Our starting design is a 126-residue nanobody with no dependable placement on its target, a HEAT repeat domain-containing protein from a Thorarchaeota archaeon. Every structure and binding outcome here is a prediction, with no experimental measurement behind it.

Here is the target: MVDELLREIKSEDQQVVLNAIDRLGILPDSDATSALTACLKDPRYMVRLFAAVQLGERKDPSAIPSLIESLHDSSLFVRQTAAGALENIGGPKALAAVKKAEAEGLLLDELPDGIILGPV

And here is the nanobody: QVQLVESGGGLVQAGGSLRLSCAASGRTSSLGAMGWFRQAQGKEREFVATIILSLDYAYYTNSVKGRFTISRDDATNTVYLQMNSLKPEDTAIYYCAAQALNGRFNFTKAEKYDYWGQGTQVTVSS

The predicted pose of the binder on its target:
């Protein structure tokens, strides 16, 4: 149910939110895109990251402006995920935004000195 | 520069279990995700499960949630797919795949994965 999922994305429990985002990703309802777009503003980077994944999977061009904003997210992981989502949605505006973010160094492939990404 | 070798496929009765293994070798420190795709005869390759290495997070397609478990052995660079409660519709060639750490976290699309194993057949008889 979209209504139940809309309540769940407001939960303090991150796992509840991530599960709701997964389910919103496959719903045909246009309200699902709007809900996922709102999750791009959640203070928890994991929520923002998973929202960007699902928006890219939905391929709804209405998410493009919000995903472009996410190319400037404080989290490198979110910036990288937003770029992948934009590439998956496609279109000249989305692809141009990704190319610009790359040129500005926002989507670095390598870690700064001394930083190790999670367990590998 | 990464090579993936799957094993563990085979024939099993419905309701049974199999565990697939995928051993990674080469520049494995450059990987961002490792996971599994499958392709049934006459169908497109579809996402099954992945471990997003930088997030230490396992993600599954809905049809296998609760039945399949992906796990990782860091010491051996091996990823496992434990498949329980198997159904005939799980019959497919299962491919191990890995995505380079490249800043693009689109991990459910096959074309975003850089390295592929040769595949292992899983057949579930009714």
């Amino acid at each position: 149910m979209v209504d139940e999922l809309l309540r769940e994305i407001k939960s303090e429990d991150q796992q509840v939110v991530l599960n709701a985002i997964d389910r919103l990703g496959i719903l045909p309802d246009s309200d699902a895109t709007s809900a996922l777009t709102a999750c791009l503003k959640d203070p928890r980077y994991m929520v923002r990251l998973f929202a960007a994944v699902q928006l890219g999977e939905r391929k709804d061009p209405s998410a493009i402006p919000s995903l472009i904003e996410s190319l400037h997210d404080s989290s490198l992981f979110v910036r990288q995920t937003a770029a992948g989502a934009l590439e998956n949605i496609g279109g000249p505006k989305a692809l141009a935004a990704v190319k610009k973010a790359e040129a500005e160094g926002l989507l670095l492939d390598e870690l700064p000195d001394g930083i190790i990404l999670g367990p590998v | 520069q990464v090579q993936l070798v799957e094993s563990g496929g085979g024939l099993v009765q419905a309701g049974g279990s199999l565990r697939l293994s995928c051993a990674a070798s080469g520049r494995t420190s450059s990987l961002g995700a490792m996971g599994w795709f499958r392709q049934a005869q006459g169908k497109e390759r579809e996402f099954v499960a992945t471990i997003i290495l930088s997030l230490d997070y396992a993600y599954y397609t809905n049809s296998v949630k609760g039945r399949f478990t992906i796990s990782r052995d860091d010491a051996t660079n091996t990823v496992y797919l434990q498949m329980n409660s198997l159904k005939p519709e799980d019959t497919a060639i299962y491919y191990c795949a890995a995505q380079a750490l490249n800043g693009r976290f689109n991990f459910t699309k096959a074309e975003k994965y850089d390295y592929w194993g040769q595949g292992t057949q899983v057949t579930v008889s009714s």

Numbering runs sequentially along each chain, and mutations are always in the binder.

We begin with F107P, in CDR3. This mutant is predicted to bind more weakly than the starting design. Neither settles convincingly on the target, so contacts can't tell us why.

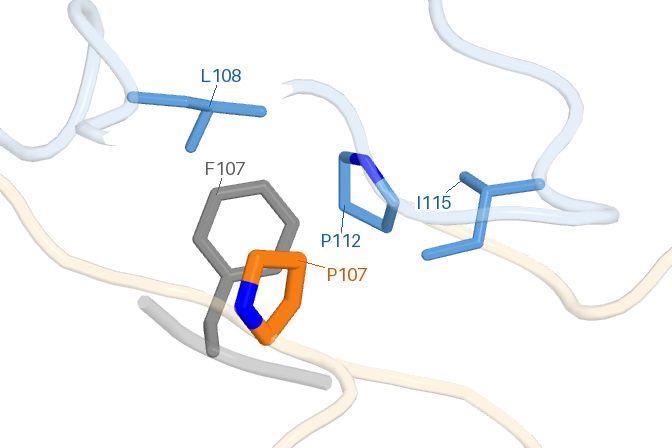
F107P near target L108, P112 and I115, with the old binder laid onto the new pose, the old side chain gray, the new one orange and target residues blue. These views use one predicted model apiece and draw its polar contacts as dashes; the text counts only contacts that most of the models share.

By the model's reckoning, F105S, in the same loop, is also a weaker binder than the start. An aromatic ring gives way to a small hydroxyl side chain, but there is still no reliable interface to interpret.

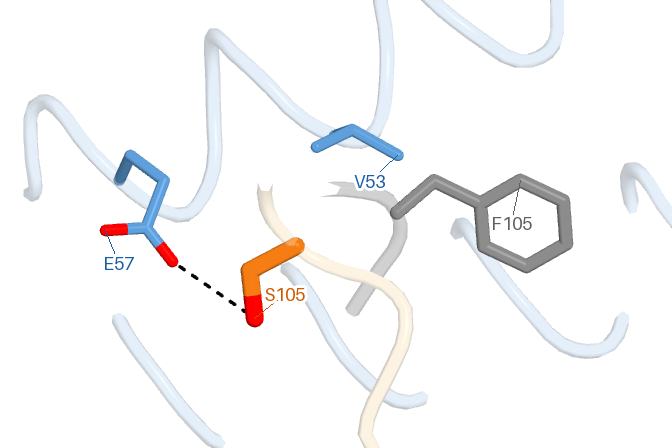
F105S near target V53 and E57, with the old binder laid onto the new pose.

Next door, R104I looks like a far better binder in the prediction. The nanobody now has a definite placement, with isoleucine against target A83, E87 and V98. This partly nonpolar, helical patch probably prefers a compact hydrophobic side chain to a long, charged one. We keep R104I.

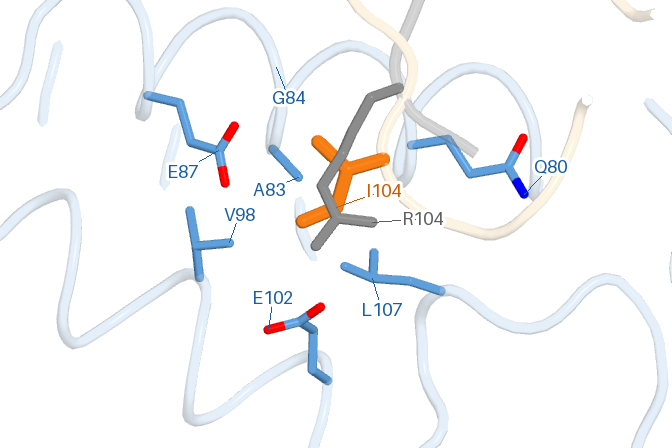
R104I among target residues including A83, E87 and V98.

With G103P added, the modelled association improves. Glycine only grazes target Q80 and L107, while proline rests against L107 and may also stiffen CDR3. Binder N106 loses a hydrogen bond to the backbone of target G84, and binder K109 leaves target N88, but on balance the proline stays.

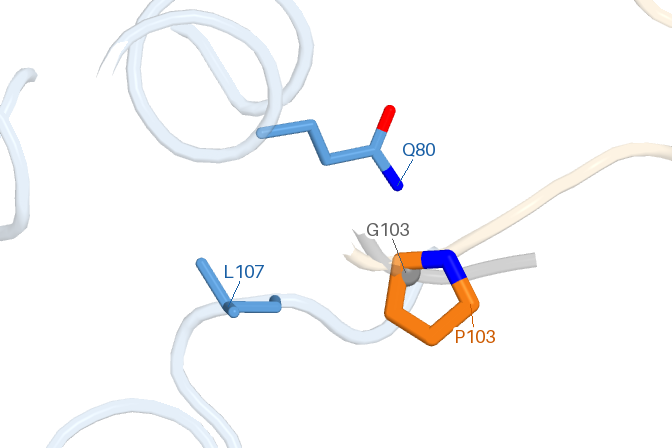
G103P beside target Q80 and L107.

Now take S30D and S54R together. This mutant is predicted to bind more strongly than the best design so far. Position 30, in CDR1, has no lasting target contact either way. In CDR2, R54 keeps serine's contact with target F77 and adds a hydrogen bond to Q80. Binder I52 and F105 also gain contact with target F77, and binder L55 with target F50. That points to the arginine, though the pair doesn't isolate it. Both mutations carry forward.

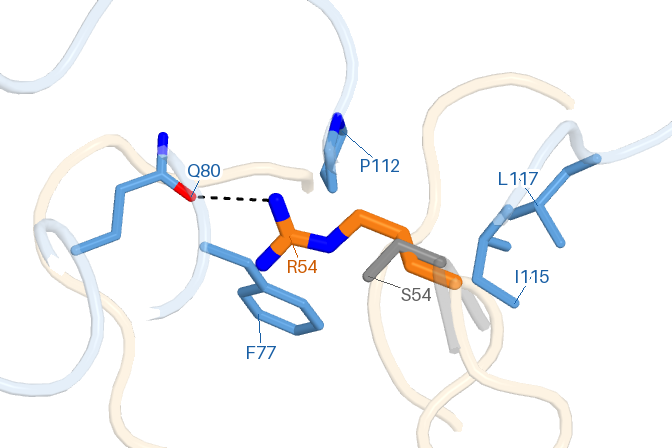
S54R with nearby target residues, including F77 and Q80.

The model reckons L55I with F105Y a weaker binder than the best design so far. Isoleucine keeps target M46, F50 and F77 but loses Y45. Tyrosine keeps target F77 and the backbone hydrogen bond to Q80 but loses T81. Either loss could matter, and we retain neither mutation.

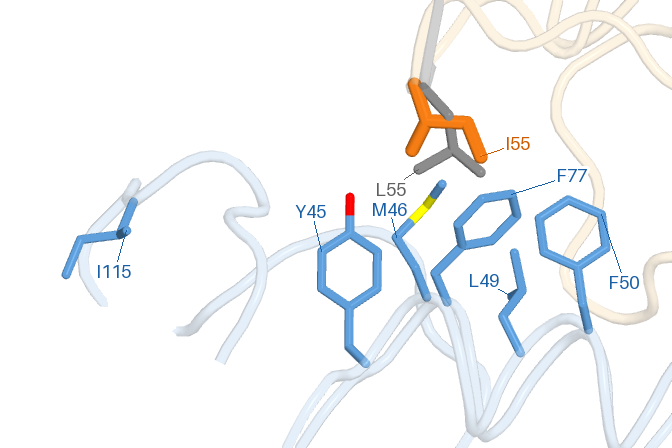
L55I near target residues including Y45, M46, F50 and F77.

P103H looks like a worse binder in the model. Proline by now lies against both target L107 and L108, while histidine reaches only L107. A new salt bridge between binder R54 and target D109 apparently can't replace proline's fit or rigidity.

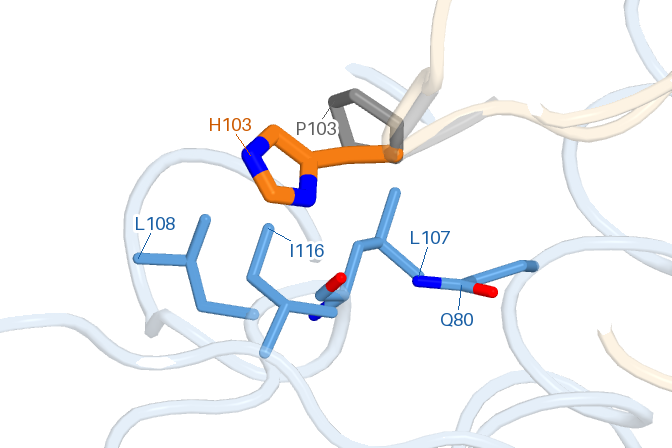
P103H with target Q80, L107, L108 and I116.

With the reversions R54S and I104R, predicted association deteriorates sharply. Serine loses the hydrogen bond to target Q80, and packing around target F50 and F77 thins. R104 still touches target V98 and forms salt bridges with E87 and E102, but gives up A83. We can't divide the blame, but new salt bridges clearly don't guarantee a better design.

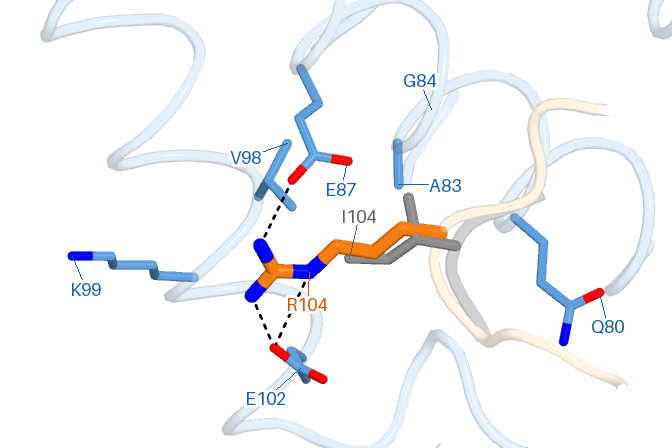
I104R among target residues including A83, E87, V98 and E102.

Next comes I104D alone. This mutant is computed to bind far more weakly than the best design so far. Isoleucine's contacts with target A83, E87 and V98 vanish, aspartate finds no stable partner, and the nanobody sits differently. A carboxylate probably suits this greasy, acid-flanked patch poorly, so isoleucine remains.

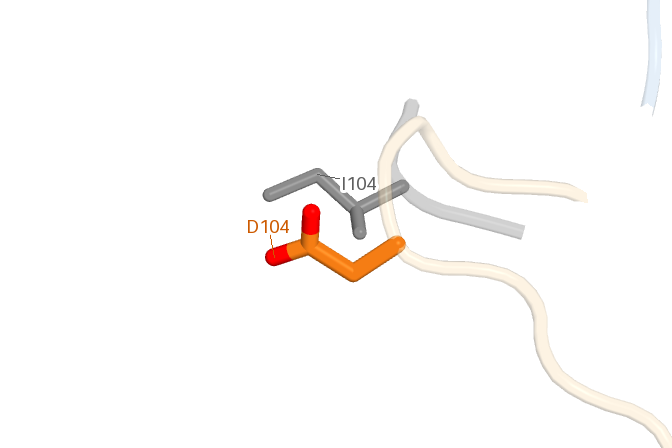
I104D, with the old binder laid onto the new pose and no target residue close enough to draw.

By the model's reckoning, K112R binds about as well as the best design so far. Either positive side chain at this CDR3 position forms a salt bridge with target E87. Binder N106 regains its bond to target G84, while binder I104 loses contact with E87. We stay with lysine.

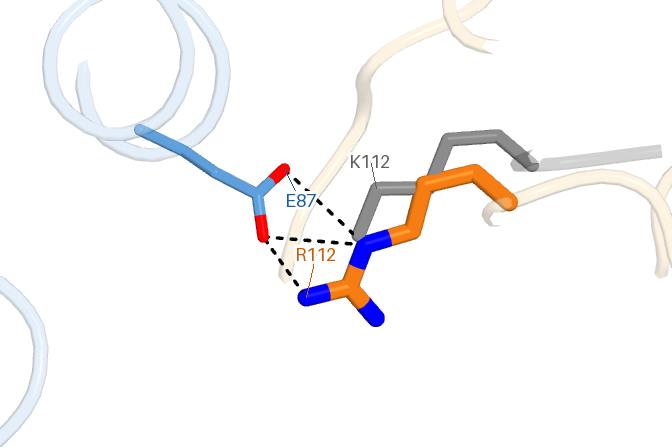
K112R beside target E87.

R54P looks like a worse binder in the prediction. Proline still meets target F77, but it can't donate arginine's hydrogen bond to Q80. That loss, perhaps with added backbone constraint, seems to outweigh a new contact between binder L55 and target L49.

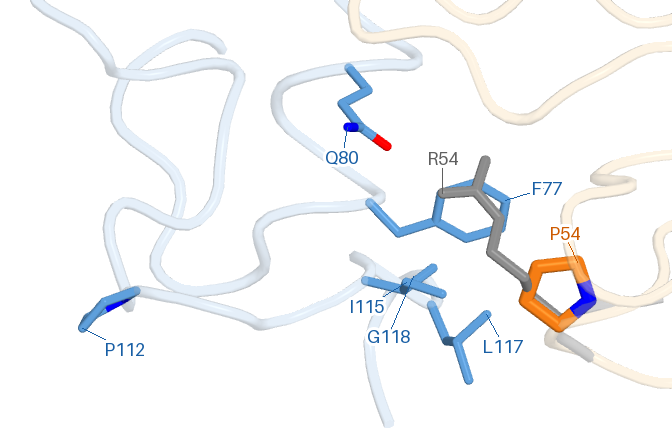
R54P near target residues including F77 and Q80.

With D56N, the modelled association seems to hold. Neither side chain at this CDR2 position consistently touches the target, which may be why removing the charge matters little. The aspartate stays.

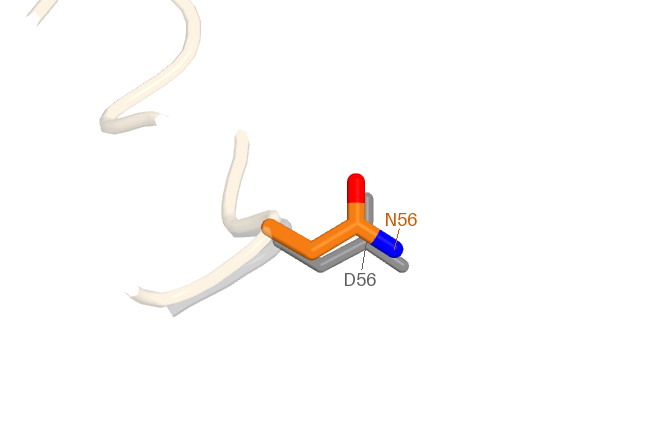
D56N, with no target residue close enough to draw.

Now consider Y59R, also in CDR2. This mutant is predicted to bind far more weakly than the best design so far. Tyrosine lies against target F50 and hydrogen-bonds to Q54, whereas arginine merely brushes V53 and E57. Binder I52 loses target F50 and F77, and binder L55 loses Y45, although binder R54 gains a salt bridge to D109. The tyrosine may help seat the whole loop.

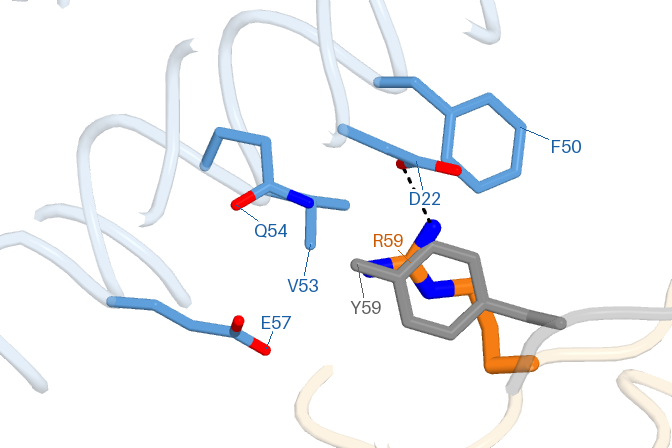
Y59R with target D22, F50, V53, Q54 and E57.

The model reckons D56L with F105L a far weaker binder than the best design so far. Position 56 still has no regular partner. L105 retains its packing and backbone hydrogen bond with target Q80 but loses the ring's contacts with F77 and T81, and binder I52 and L55 lose packing too. The missing ring is the likelier cause, though the mutations arrive together.

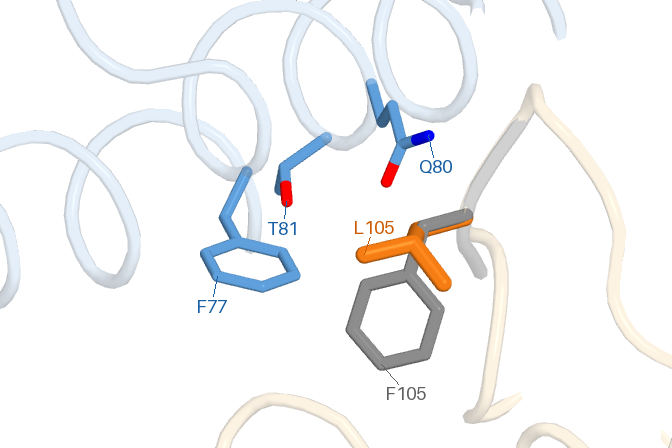
F105L beside target F77, Q80 and T81.

N102T looks like neither a better nor a worse binder in the model. Asparagine and threonine both just skim target Q80, so this CDR3 side chain probably contributes little. We keep asparagine.

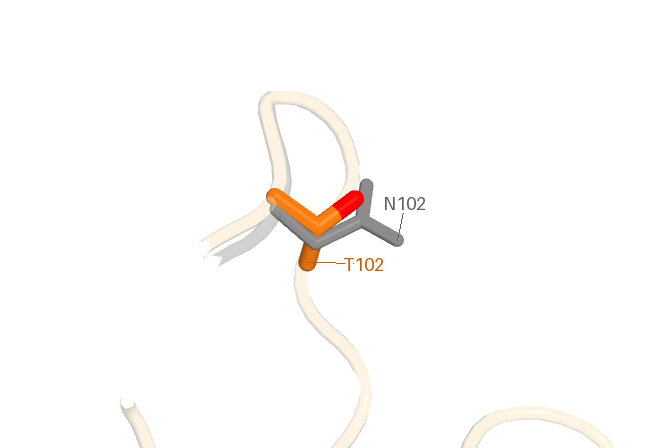
N102T, with no target residue near enough to show.

With L55F and T108S, predicted association deteriorates greatly. Phenylalanine keeps leucine's partners and adds target L49, and serine preserves threonine's hydrogen bond to target E57. Binder F107 loses target V53, yet a potentially repulsive approach of binder K109 to target K59 disappears too. These contacts don't explain so large a drop.

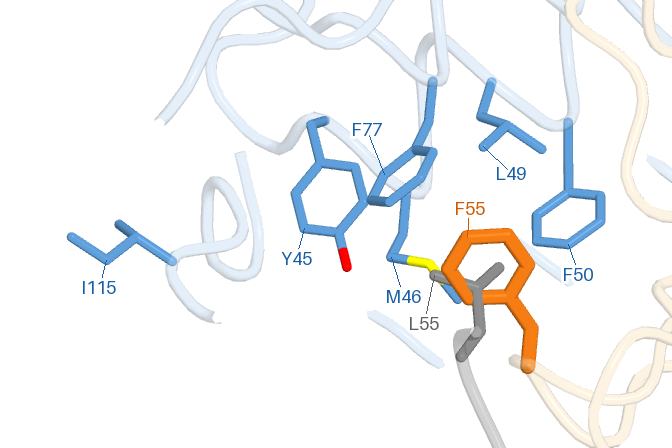
L55F among target residues including Y45, M46, L49, F50 and F77.

We turn to Y59F. This mutant is expected to bind far more weakly than the best design so far. The ring stays against target F50 and adds V53, but the hydrogen bond to Q54 goes, and binder I52 loses F50. Only a hydroxyl has been removed, which suggests that its bond is an important anchor.

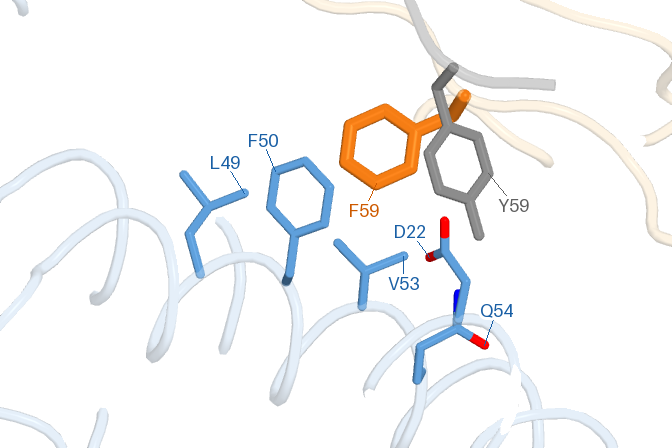
Y59F with target D22, L49, F50, V53 and Q54.

The best design overall therefore carries S30D, S54R, G103P and R104I. It has a confidently modelled interface and is predicted to bind far better than the start.

Here is its sequence: QVQLVESGGGLVQAGGSLRLSCAASGRTSDLGAMGWFRQAQGKEREFVATIILRLDYAYYTNSVKGRFTISRDDATNTVYLQMNSLKPEDTAIYYCAAQALNPIFNFTKAEKYDYWGQGTQVTVSS

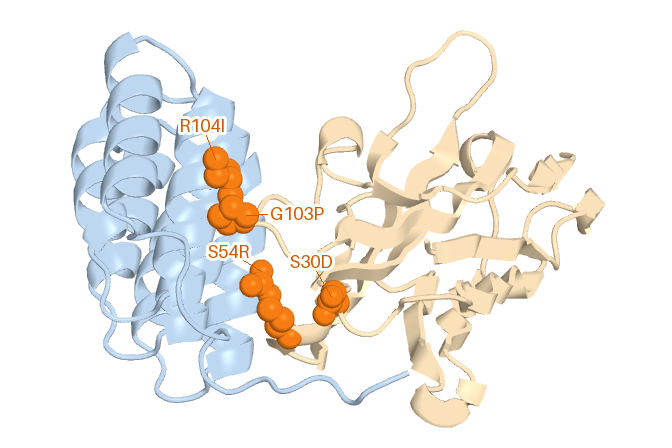
The final complex, with the target pale blue, the binder pale orange and side chains that differ from the start as orange spheres.

So what does this target want? In CDR3, the predictions favor a compact hydrophobe at 104, with isoleucine against target A83, E87 and V98. They favor proline at 103 against target L107 and L108, and phenylalanine at 105 across target F77, Q80 and T81.

In CDR2, they favor I52 and L55 covering target F50 and F77, a long hydrogen-bond donor at 54 reaching target Q80, and tyrosine at 59, whose hydroxyl meets target Q54. Either lysine or arginine serves at 112, opposite target E87, and positions 56 and 102 tolerate the polar swaps tried.

They argue against a charge at 104, histidine at 103, proline at 54, or replacing Y59 even with phenylalanine. Reshaping L55 or F105 also looks risky, though that evidence comes mostly from paired mutations. Overall, the predictions favor well-fitted nonpolar packing supported by specific hydrogen bonds.